Mutating a minibinder against allophanate hydrolase

The target is allophanate hydrolase from Vibrionales, possibly a single domain of it: MLRFELPITAQSLALVGYTANLIRYQFQTSIMNVTPSYCSILVDYLPYRISESQIIAQLHELMLNTDEHQPSKLSPKTITLPTYYSHRVGPDISRYESIGITLETLIELHTSEVYSVSAIGFAPSFAFLSGLNEKLKLPRLETPRVYVQKGSVGIADRQTAVYPNHSPGGWNIIGNCPLELYRPDSAEICPFNIGDSVKFESIDESTFLSLGGVIKEADKQ

The starting binder is: MRYSLFFEARPENAERMRRLVRKYSDAFREFERQYPGVSIVYDPERSEIEVTTDSLEYIQHALIFIKEMADIQGLPVELTFRARPNQ

Computed backbone of the complex, before any changes:
Amino acid sequence: MLRFELPITAQSLALVGYTANLIRYQFQTSIMNVTPSYCSILVDYLPYRISESQIIAQLHELMLNTDEHQPSKLSPKTITLPTYYSHRVGPDISRYESIGITLETLIELHTSEVYSVSAIGFAPSFAFLSGLNEKLKLPRLETPRVYVQKGSVGIADRQTAVYPNHSPGGWNIIGNCPLELYRPDSAEICPFNIGDSVKFESIDESTFLSLGGVIKEADKQ
Amino acid sequence: MRYSLFFEARPENAERMRRLVRKYSDAFREFERQYPGVSIVYDPERSEIEVTTDSLEYIQHALIFIKEMADIQGLPVELTFRARPNQ
């Protein structure tokens, strides 16, 4: 259950009703109920279909961008994400190595699957990908990082994703995708739609850099 | 615009919330350093963590950060998001 409290103004009262209707429309398969009140909106959601971070991210985007943008209604598409798997950009590869999974095996298992976009949220253009190989299942970091680099490819439990911008996060970071996945100035802000297929494709460092990828100048050393 | 995000534990989980806050106290200070203008305050009487900032981006970062901690500790929390005009 999530409660939104808005400013007390004449505009806030109109905004509460409008926002409640937009929430019902945009989240209809993930929300049981939306209850507007004087300056707040109570949202009852289905945690199996959307997390708190996903719903806040999507509501944040809705509140800032109330313009009419409709996702394509075309057939689901396949999106290929070029990804550099390296200790230089994937600090948690070592966690897999500690349980006997080599970098070569990690790459093979992660890239051999075709993932499904099961949800979009937590941040604009953050797509939760289901279908992770069971051997790659790993719990989140016990203490999240305050800063995860844009493009970081992560694994948490049975899900994988790409961080479209920098953020805090506790997902296990295994690589980096150099593609621009959040395009606020573009007609297509987010390339992902729920139901799309996603594949990861391993690329080397020179290709990663040529695509605009960033590696820290000095390693942690 | 001033934004607040509240993480509230039910009374039966008050001690678990206190332990969470104690465990992650240093991480909260690190978060405040990384994201200037963010304030993270714990109210033990309400069993509530309040995050306050002028940045919607930083509120979203705080949600990710603290909700993951609650999930890792298996602590159910109630979320409240507030947006108030600056005076």

All structures and binding effects described here come from computation, not measurement.

The first design changes binder glutamate 30 to proline and glutamine 73 to methionine. Glu30, in helix 1, rests on target Val146, while Gln73, in helix 2, grazes target Glu142. Predicted affinity falls sharply, and no reliable pose emerges. Proline may disrupt the helix, though the two mutations cannot be judged separately.

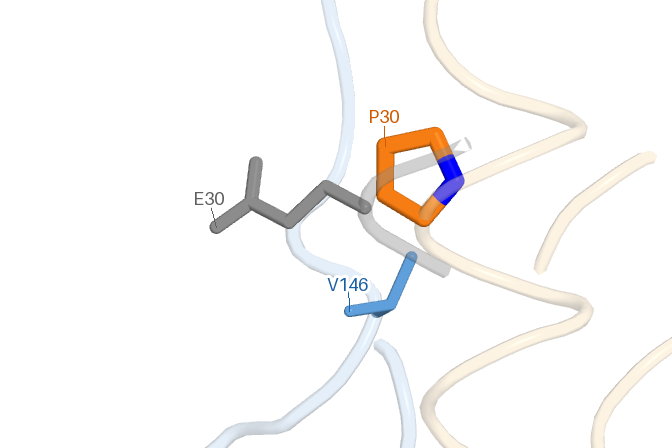
Glutamate 30 to proline beside target Val146, with the old side chain gray, the new one orange and target residues blue. Here and below, any dashes link polar atoms that lie close in one sampled model; the description keeps to bonds found in a majority of the models.

Next come phenylalanine 31 to leucine and proline 85 to methionine. Phe31, in helix 1, covers target Val146 and Pro168, and loop residue Pro85 meets target Pro7. This design ranks far lower than the start and cannot be placed with confidence. Leucine may be too small to span that nonpolar patch.

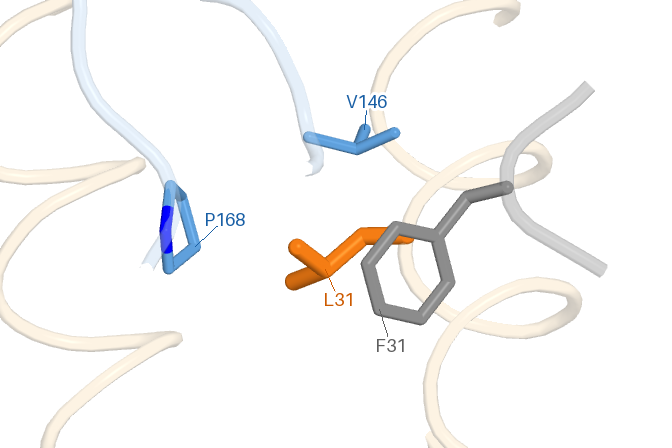
Phenylalanine 31 to leucine, near target Val146 and Pro168.

Tyrosine 35 to isoleucine is paired with glutamate 57 to aspartate. Loop residue Tyr35 hydrogen-bonds to the target's Val146 backbone and touches its Pro168; Glu57, in helix 2, hydrogen-bonds to target His166. Predicted affinity decreases. Ile35 only brushes Val146, Asp57 has no steady partner, and contacts elsewhere disappear. The shorter side chains probably lack the reach.

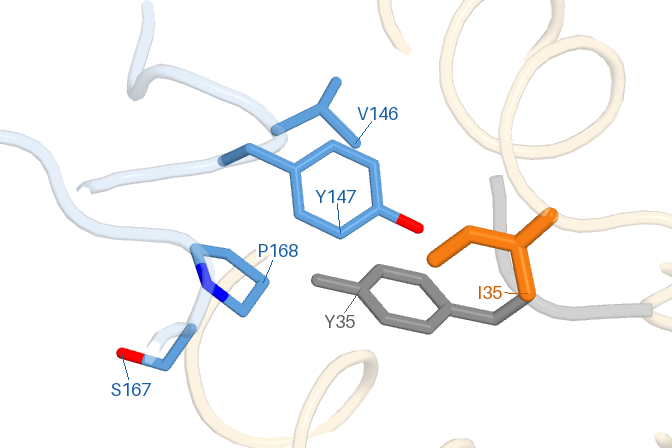
Tyrosine 35 to isoleucine, near target Val146, Tyr147 and Pro168.

Another design combines aspartate 71 to tyrosine with alanine 83 to methionine. Asp71, in helix 2, lightly touches target Arg140, and Ala83, in strand 4, pairs its backbone with that of target Glu5. The design underperforms badly in silico, leaving its pose uncertain. Lost charge or added bulk could be responsible.

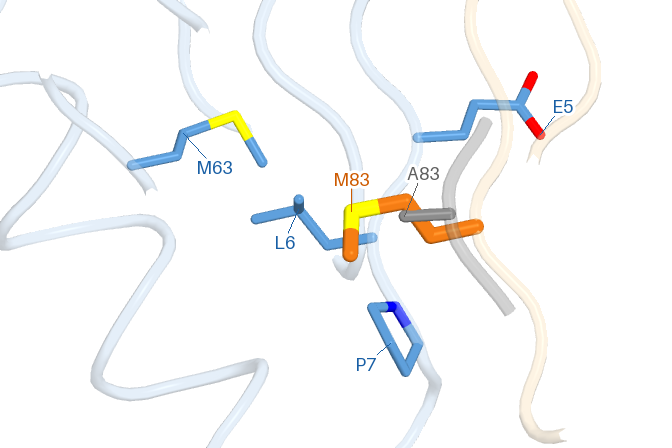
Alanine 83 to methionine, overlaid on the earlier pose near target Glu5, Leu6 and Pro7.

Phenylalanine 31 to methionine revisits the contact with target Val146 and Pro168, alongside glutamine 60 to histidine, where helix 2 skims target Phe122 and nearby residues. The pair ranks lower. In a shifted pose, His60 hydrogen-bonds to the Phe122 backbone, but Met31 scarcely reaches its partners. The new bond may not make up for looser packing.

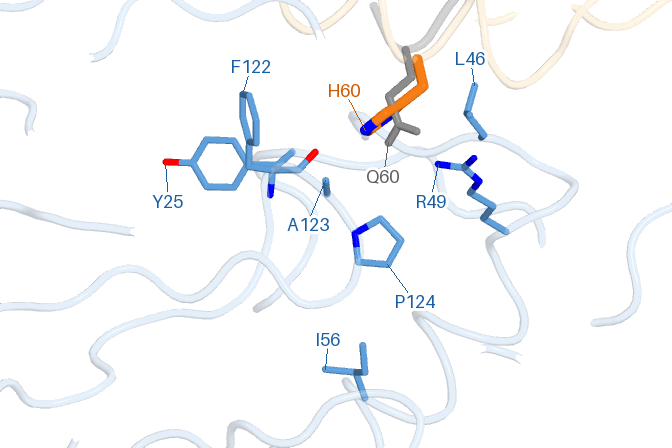
Glutamine 60 to histidine, near target Ile56, Phe122 and Pro124.

Glutamate 68 to lysine comes with proline 85 to alanine. Glu68, in helix 2, forms a salt bridge with target Arg140 and a hydrogen bond to the target's Gly170 backbone; Pro85 lies against target Pro7. Predicted affinity falls steeply, with no dependable pose. Lysine plausibly repels Arg140, and its charged tip cannot accept a hydrogen bond.

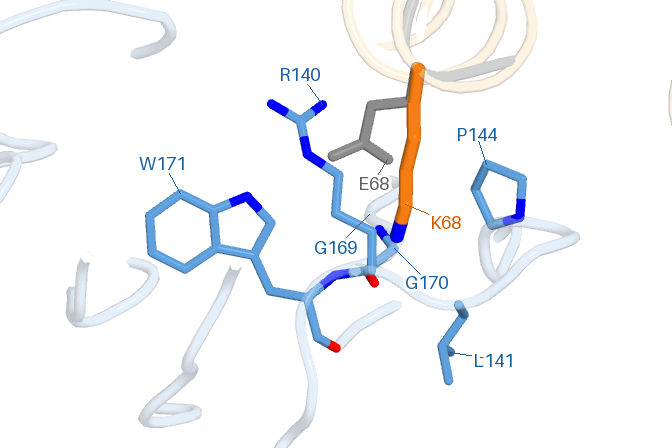
Glutamate 68 to lysine, overlaid on the earlier pose near target Arg140 and Gly170.

Tyrosine 35 to leucine, made alone, replaces the side chain that meets target Pro168 and bonds to the target's Val146 backbone. Predicted affinity is about unchanged, and the mutation is not kept. Leu35 merely grazes Val146, so that hydrogen bond appears dispensable. The earlier loss may therefore reflect binder Asp57 or isoleucine's branching close to the backbone.

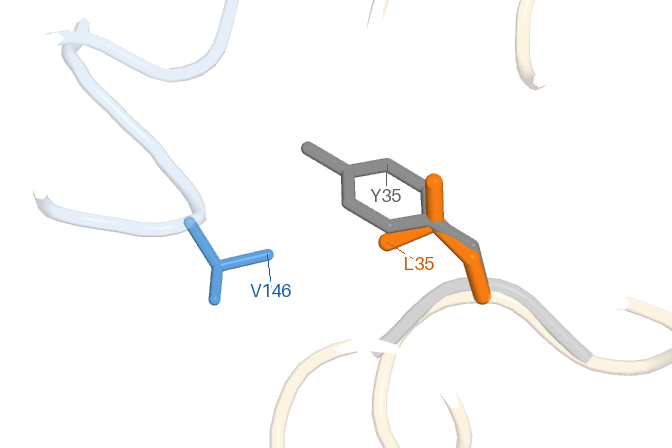
Tyrosine 35 to leucine near target Val146, with the old binder overlaid on the new pose.

The next mutations are methionine 1 to isoleucine and histidine 61 to valine. Terminal Met1 touches target Pro7. His61, in helix 2, lies along target His166, Ser167 and Pro168, hydrogen-bonding to the His166 backbone. The design ranks lower and has no trustworthy pose. Valine may cover too little of this loop, and it suits helices poorly.

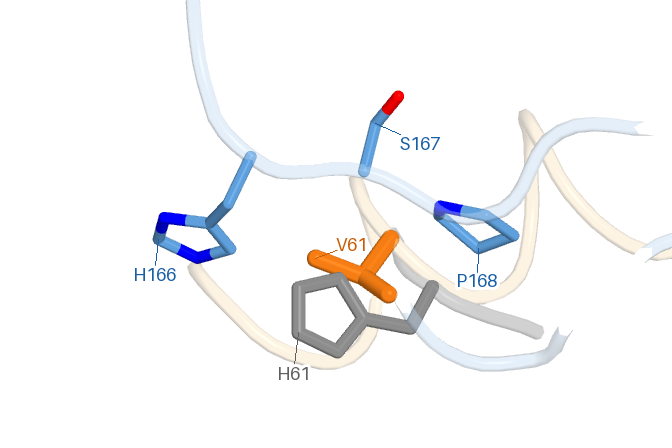
Histidine 61 to valine, near target His166, Ser167 and Pro168.

Aspartate 71 to arginine, on its own, reverses a charge just within reach of target Arg140. Predicted affinity decreases greatly, and the pose becomes uncertain. Repulsion between the arginines is a likely cause: charges act at a distance, so even a glancing contact can matter.

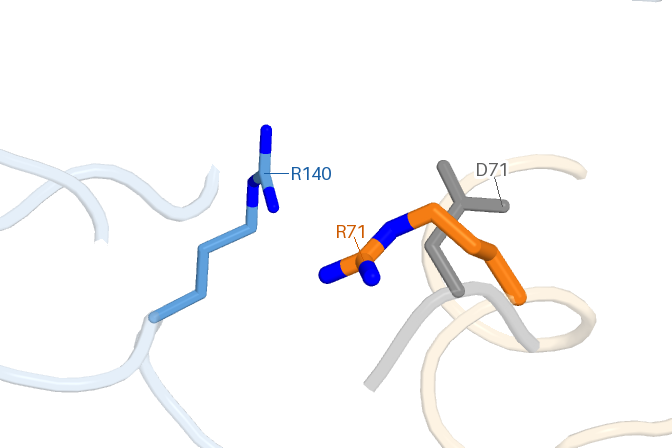
Aspartate 71 to arginine, beside target Arg140.

Aspartate 71 to asparagine neutralizes that same site, while isoleucine 64 to valine trims a helix 2 residue resting on target Phe122. This combination underperforms in silico. The pose moves, Val64 only skims target Pro168, and Asn71 holds no steady contact. Reduced nonpolar packing and lost attraction to Arg140 could both contribute.

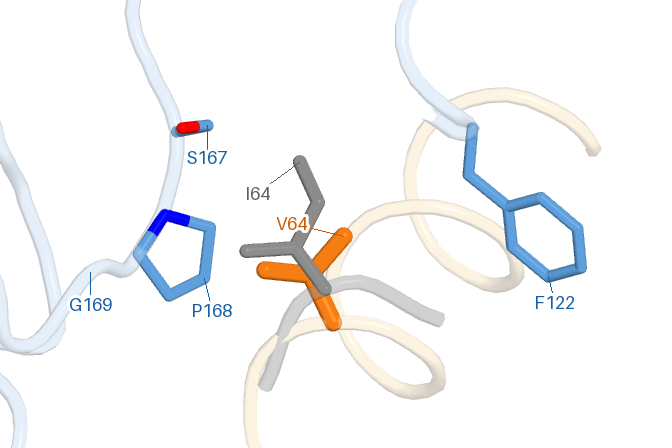
Isoleucine 64 to valine, near target Phe122 and Pro168.

Also in helix 2, phenylalanine 65 to asparagine joins isoleucine 72 to valine. Phe65 nestles among target Pro144, Val146 and Pro168, and Ile72 meets target Glu142. The design ranks far lower, without a credible pose. A small polar amide is probably a poor match for that nonpolar cluster.

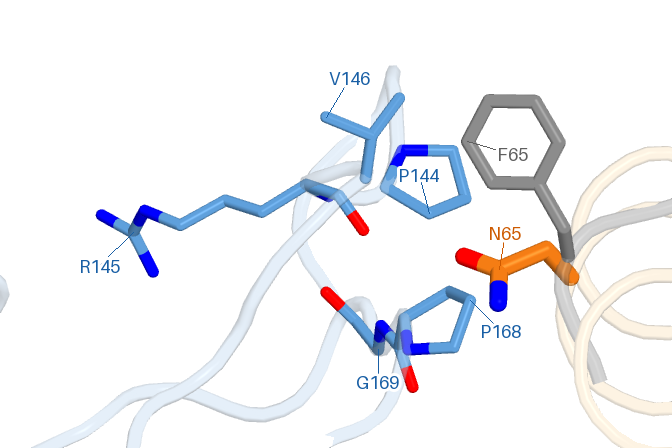
Phenylalanine 65 to asparagine, overlaid on the earlier pose near target Pro144, Val146 and Pro168.

Glutamate 68 to lysine returns, now with phenylalanine 81 to lysine. Glu68 pairs with target Arg140, while Phe81, in strand 4, touches target Phe4 and makes backbone hydrogen bonds with target Arg3 and Glu5. Predicted affinity falls heavily, and placement is unreliable. Charge repulsion may again contribute, possibly compounded by lost aromatic packing.

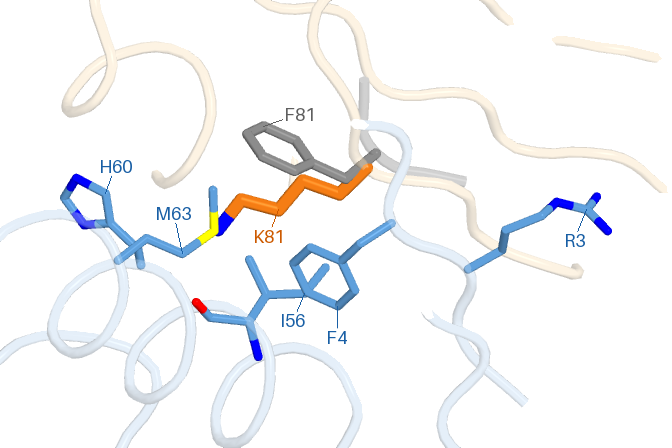
Phenylalanine 81 to lysine, overlaid on the earlier pose near target Arg3 and Phe4.

Leucine 56 to arginine changes a helix 2 residue that leans on target His60. Predicted affinity rises, and this replaces the start as the best design so far. The binder shifts, setting Arg56 against target Met32 and giving up packing on target Pro7, Glu52 and Ile56. Arginine may favor this new seating, although the contacts do not explain the gain.

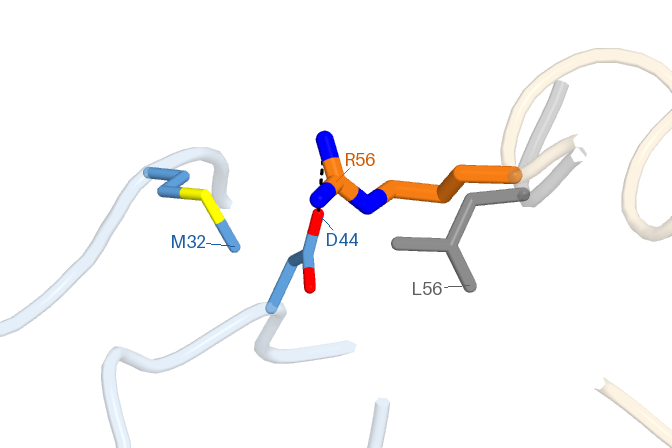
Leucine 56 to arginine near target Met32 and Asp44, with the old binder overlaid on the new pose.

With Arg56 carried forward, the next design adds histidine 61 to threonine and phenylalanine 65 to aspartate. His61 lines target residues 166 to 168, and Phe65 still covers target Pro144, Val146 and Pro168. It underperforms severely in silico and yields no reliable pose. Burying a charge in that nonpolar patch is probably costly, and threonine offers little covering surface.

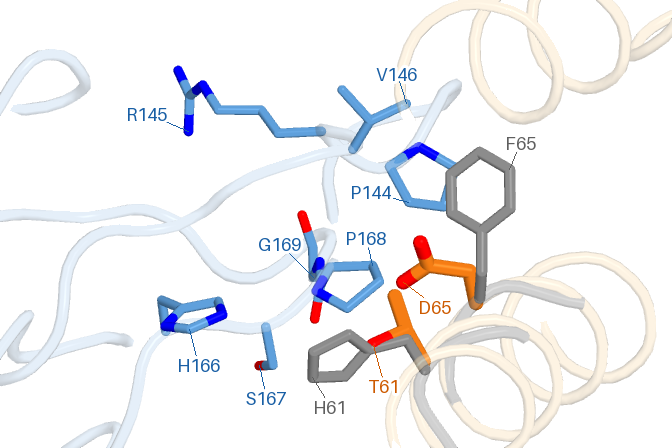
Phenylalanine 65 to aspartate and histidine 61 to threonine, overlaid on the earlier pose near target Pro144, Val146, His166 and Pro168.

Histidine 61 to phenylalanine is then combined with isoleucine 72 to phenylalanine. His61 lies along the same target loop, and Ile72 now touches target Pro144. Predicted affinity increases, and both mutations are kept. In an adjusted pose, Phe61 retains histidine's packing partners and Phe72 reaches target Leu141 and Glu142, though binder Glu57 loses its bond to target His166. Either ring may help by covering more loop surface.

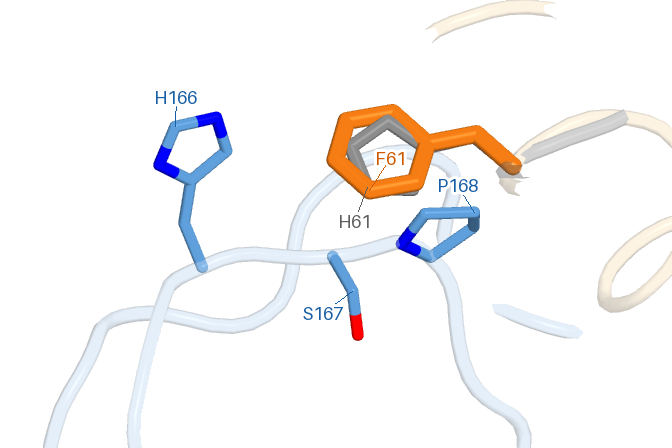
Histidine 61 to phenylalanine near target His166, Ser167 and Pro168, with the old binder overlaid on the new pose.

Glutamate 68 to glutamine removes the charge paired with target Arg140, and leucine 79 to arginine alters a strand 4 residue that now lacks steady target contact. The design ranks about level with the best design so far and is set aside. Gln68 lies against target Arg140 and Pro144 and hydrogen-bonds to the backbones of target Leu141 and Gly170, while Arg79 stays unengaged. These contacts may offset the lost salt bridge.

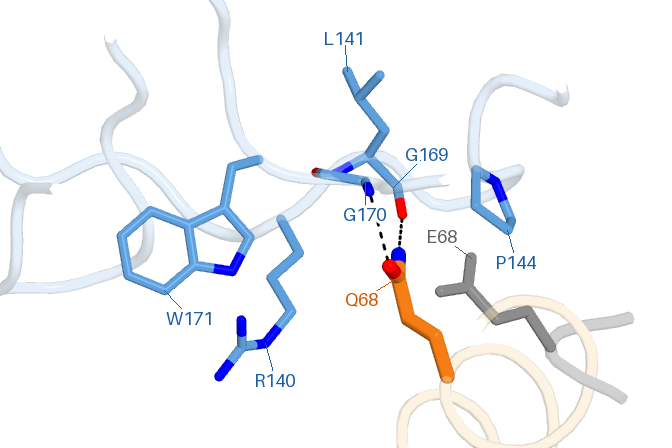
Glutamate 68 to glutamine, near target Arg140, Leu141 and Gly170.

Glutamate 30 to phenylalanine accompanies phenylalanine 81 to methionine. Glu30 sits on target Val146, and Phe81 now rests on target Met32. Predicted affinity falls. Phe30 still meets Val146, but Met81 has no lasting contact, the pose shifts, and binder Glu68 loses its salt bridge to target Arg140. That rearrangement may explain the loss, though neither mutation is isolated.

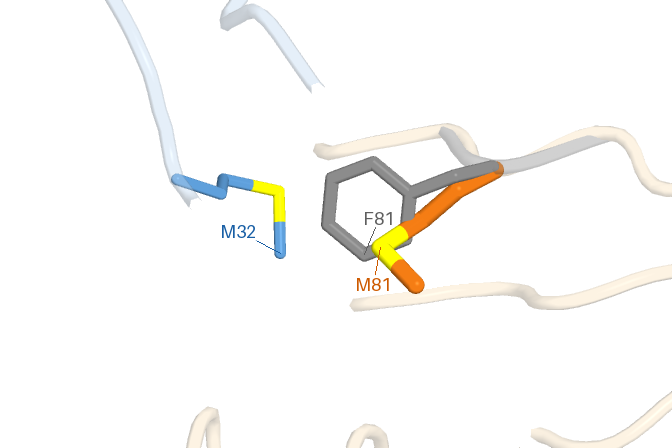
Phenylalanine 81 to methionine near target Met32, with the old binder overlaid on the new pose.

Glutamate 68 to tyrosine is paired with phenylalanine 81 to isoleucine. Glu68 engages target Arg140, Gly169 and Gly170, and Phe81 touches target Met32. This outperforms the best design so far in silico, and both mutations stay. As the pose shifts, Tyr68 presses against target Arg140, Pro144 and Gly170 and hydrogen-bonds to the target backbone at Leu141 and Gly170. Binder Phe72 also reaches Arg140, while Ile81 makes no steady contact. Tyrosine plausibly adds a broad ring to the bonding that glutamine offers, but an indirect effect of Ile81 remains possible.

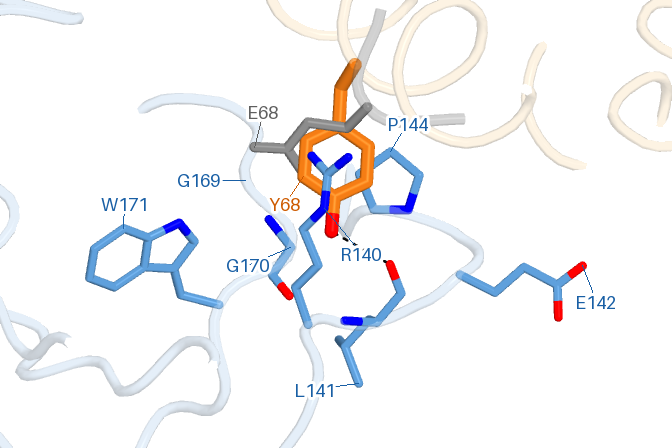
Glutamate 68 to tyrosine, near target Arg140, Leu141, Pro144 and Gly170.

That design is the overall best, carrying Arg56, Phe61, Tyr68, Phe72 and Ile81, with a confidently modelled interface and far higher predicted affinity than the start: MRYSLFFEARPENAERMRRLVRKYSDAFREFERQYPGVSIVYDPERSEIEVTTDSREYIQFALIFIKYMADFQGLPVELTIRARPNQ

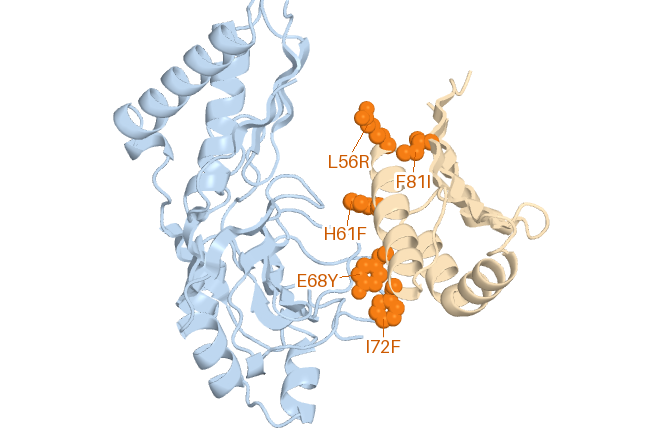
The final complex, with the target pale blue, the binder pale orange and side chains that differ from the start as orange spheres.

The predictions favor a binder that covers the target loops around residues 140 to 147 and 166 to 170 with large, mostly aromatic side chains from helix 2. Binder Phe61 lines target His166 to Pro168, Ile64 meets target Phe122, and Phe65 covers target Pro144, Val146 and Pro168, with binder Met69 alongside. Binder Tyr68 and Phe72 lie against target Arg140, the tyrosine also bonding to the target backbone.

On the binder's helix 1 side, Lys23 and Tyr24 make polar contacts with target Glu142, while Glu30, Phe31, Gln34 and the replaceable Tyr35 surround target Val146. Arginine is favored over leucine at binder position 56, although neither it nor strand 4 belongs to the final interface.

The predictions disfavor positive charge near target Arg140, most clearly at binder position 71 and probably at 68. With less certainty, because these mutations come in pairs, they also argue against proline at 30, smaller side chains at 31, 61 and 64, and small polar or charged ones at 65.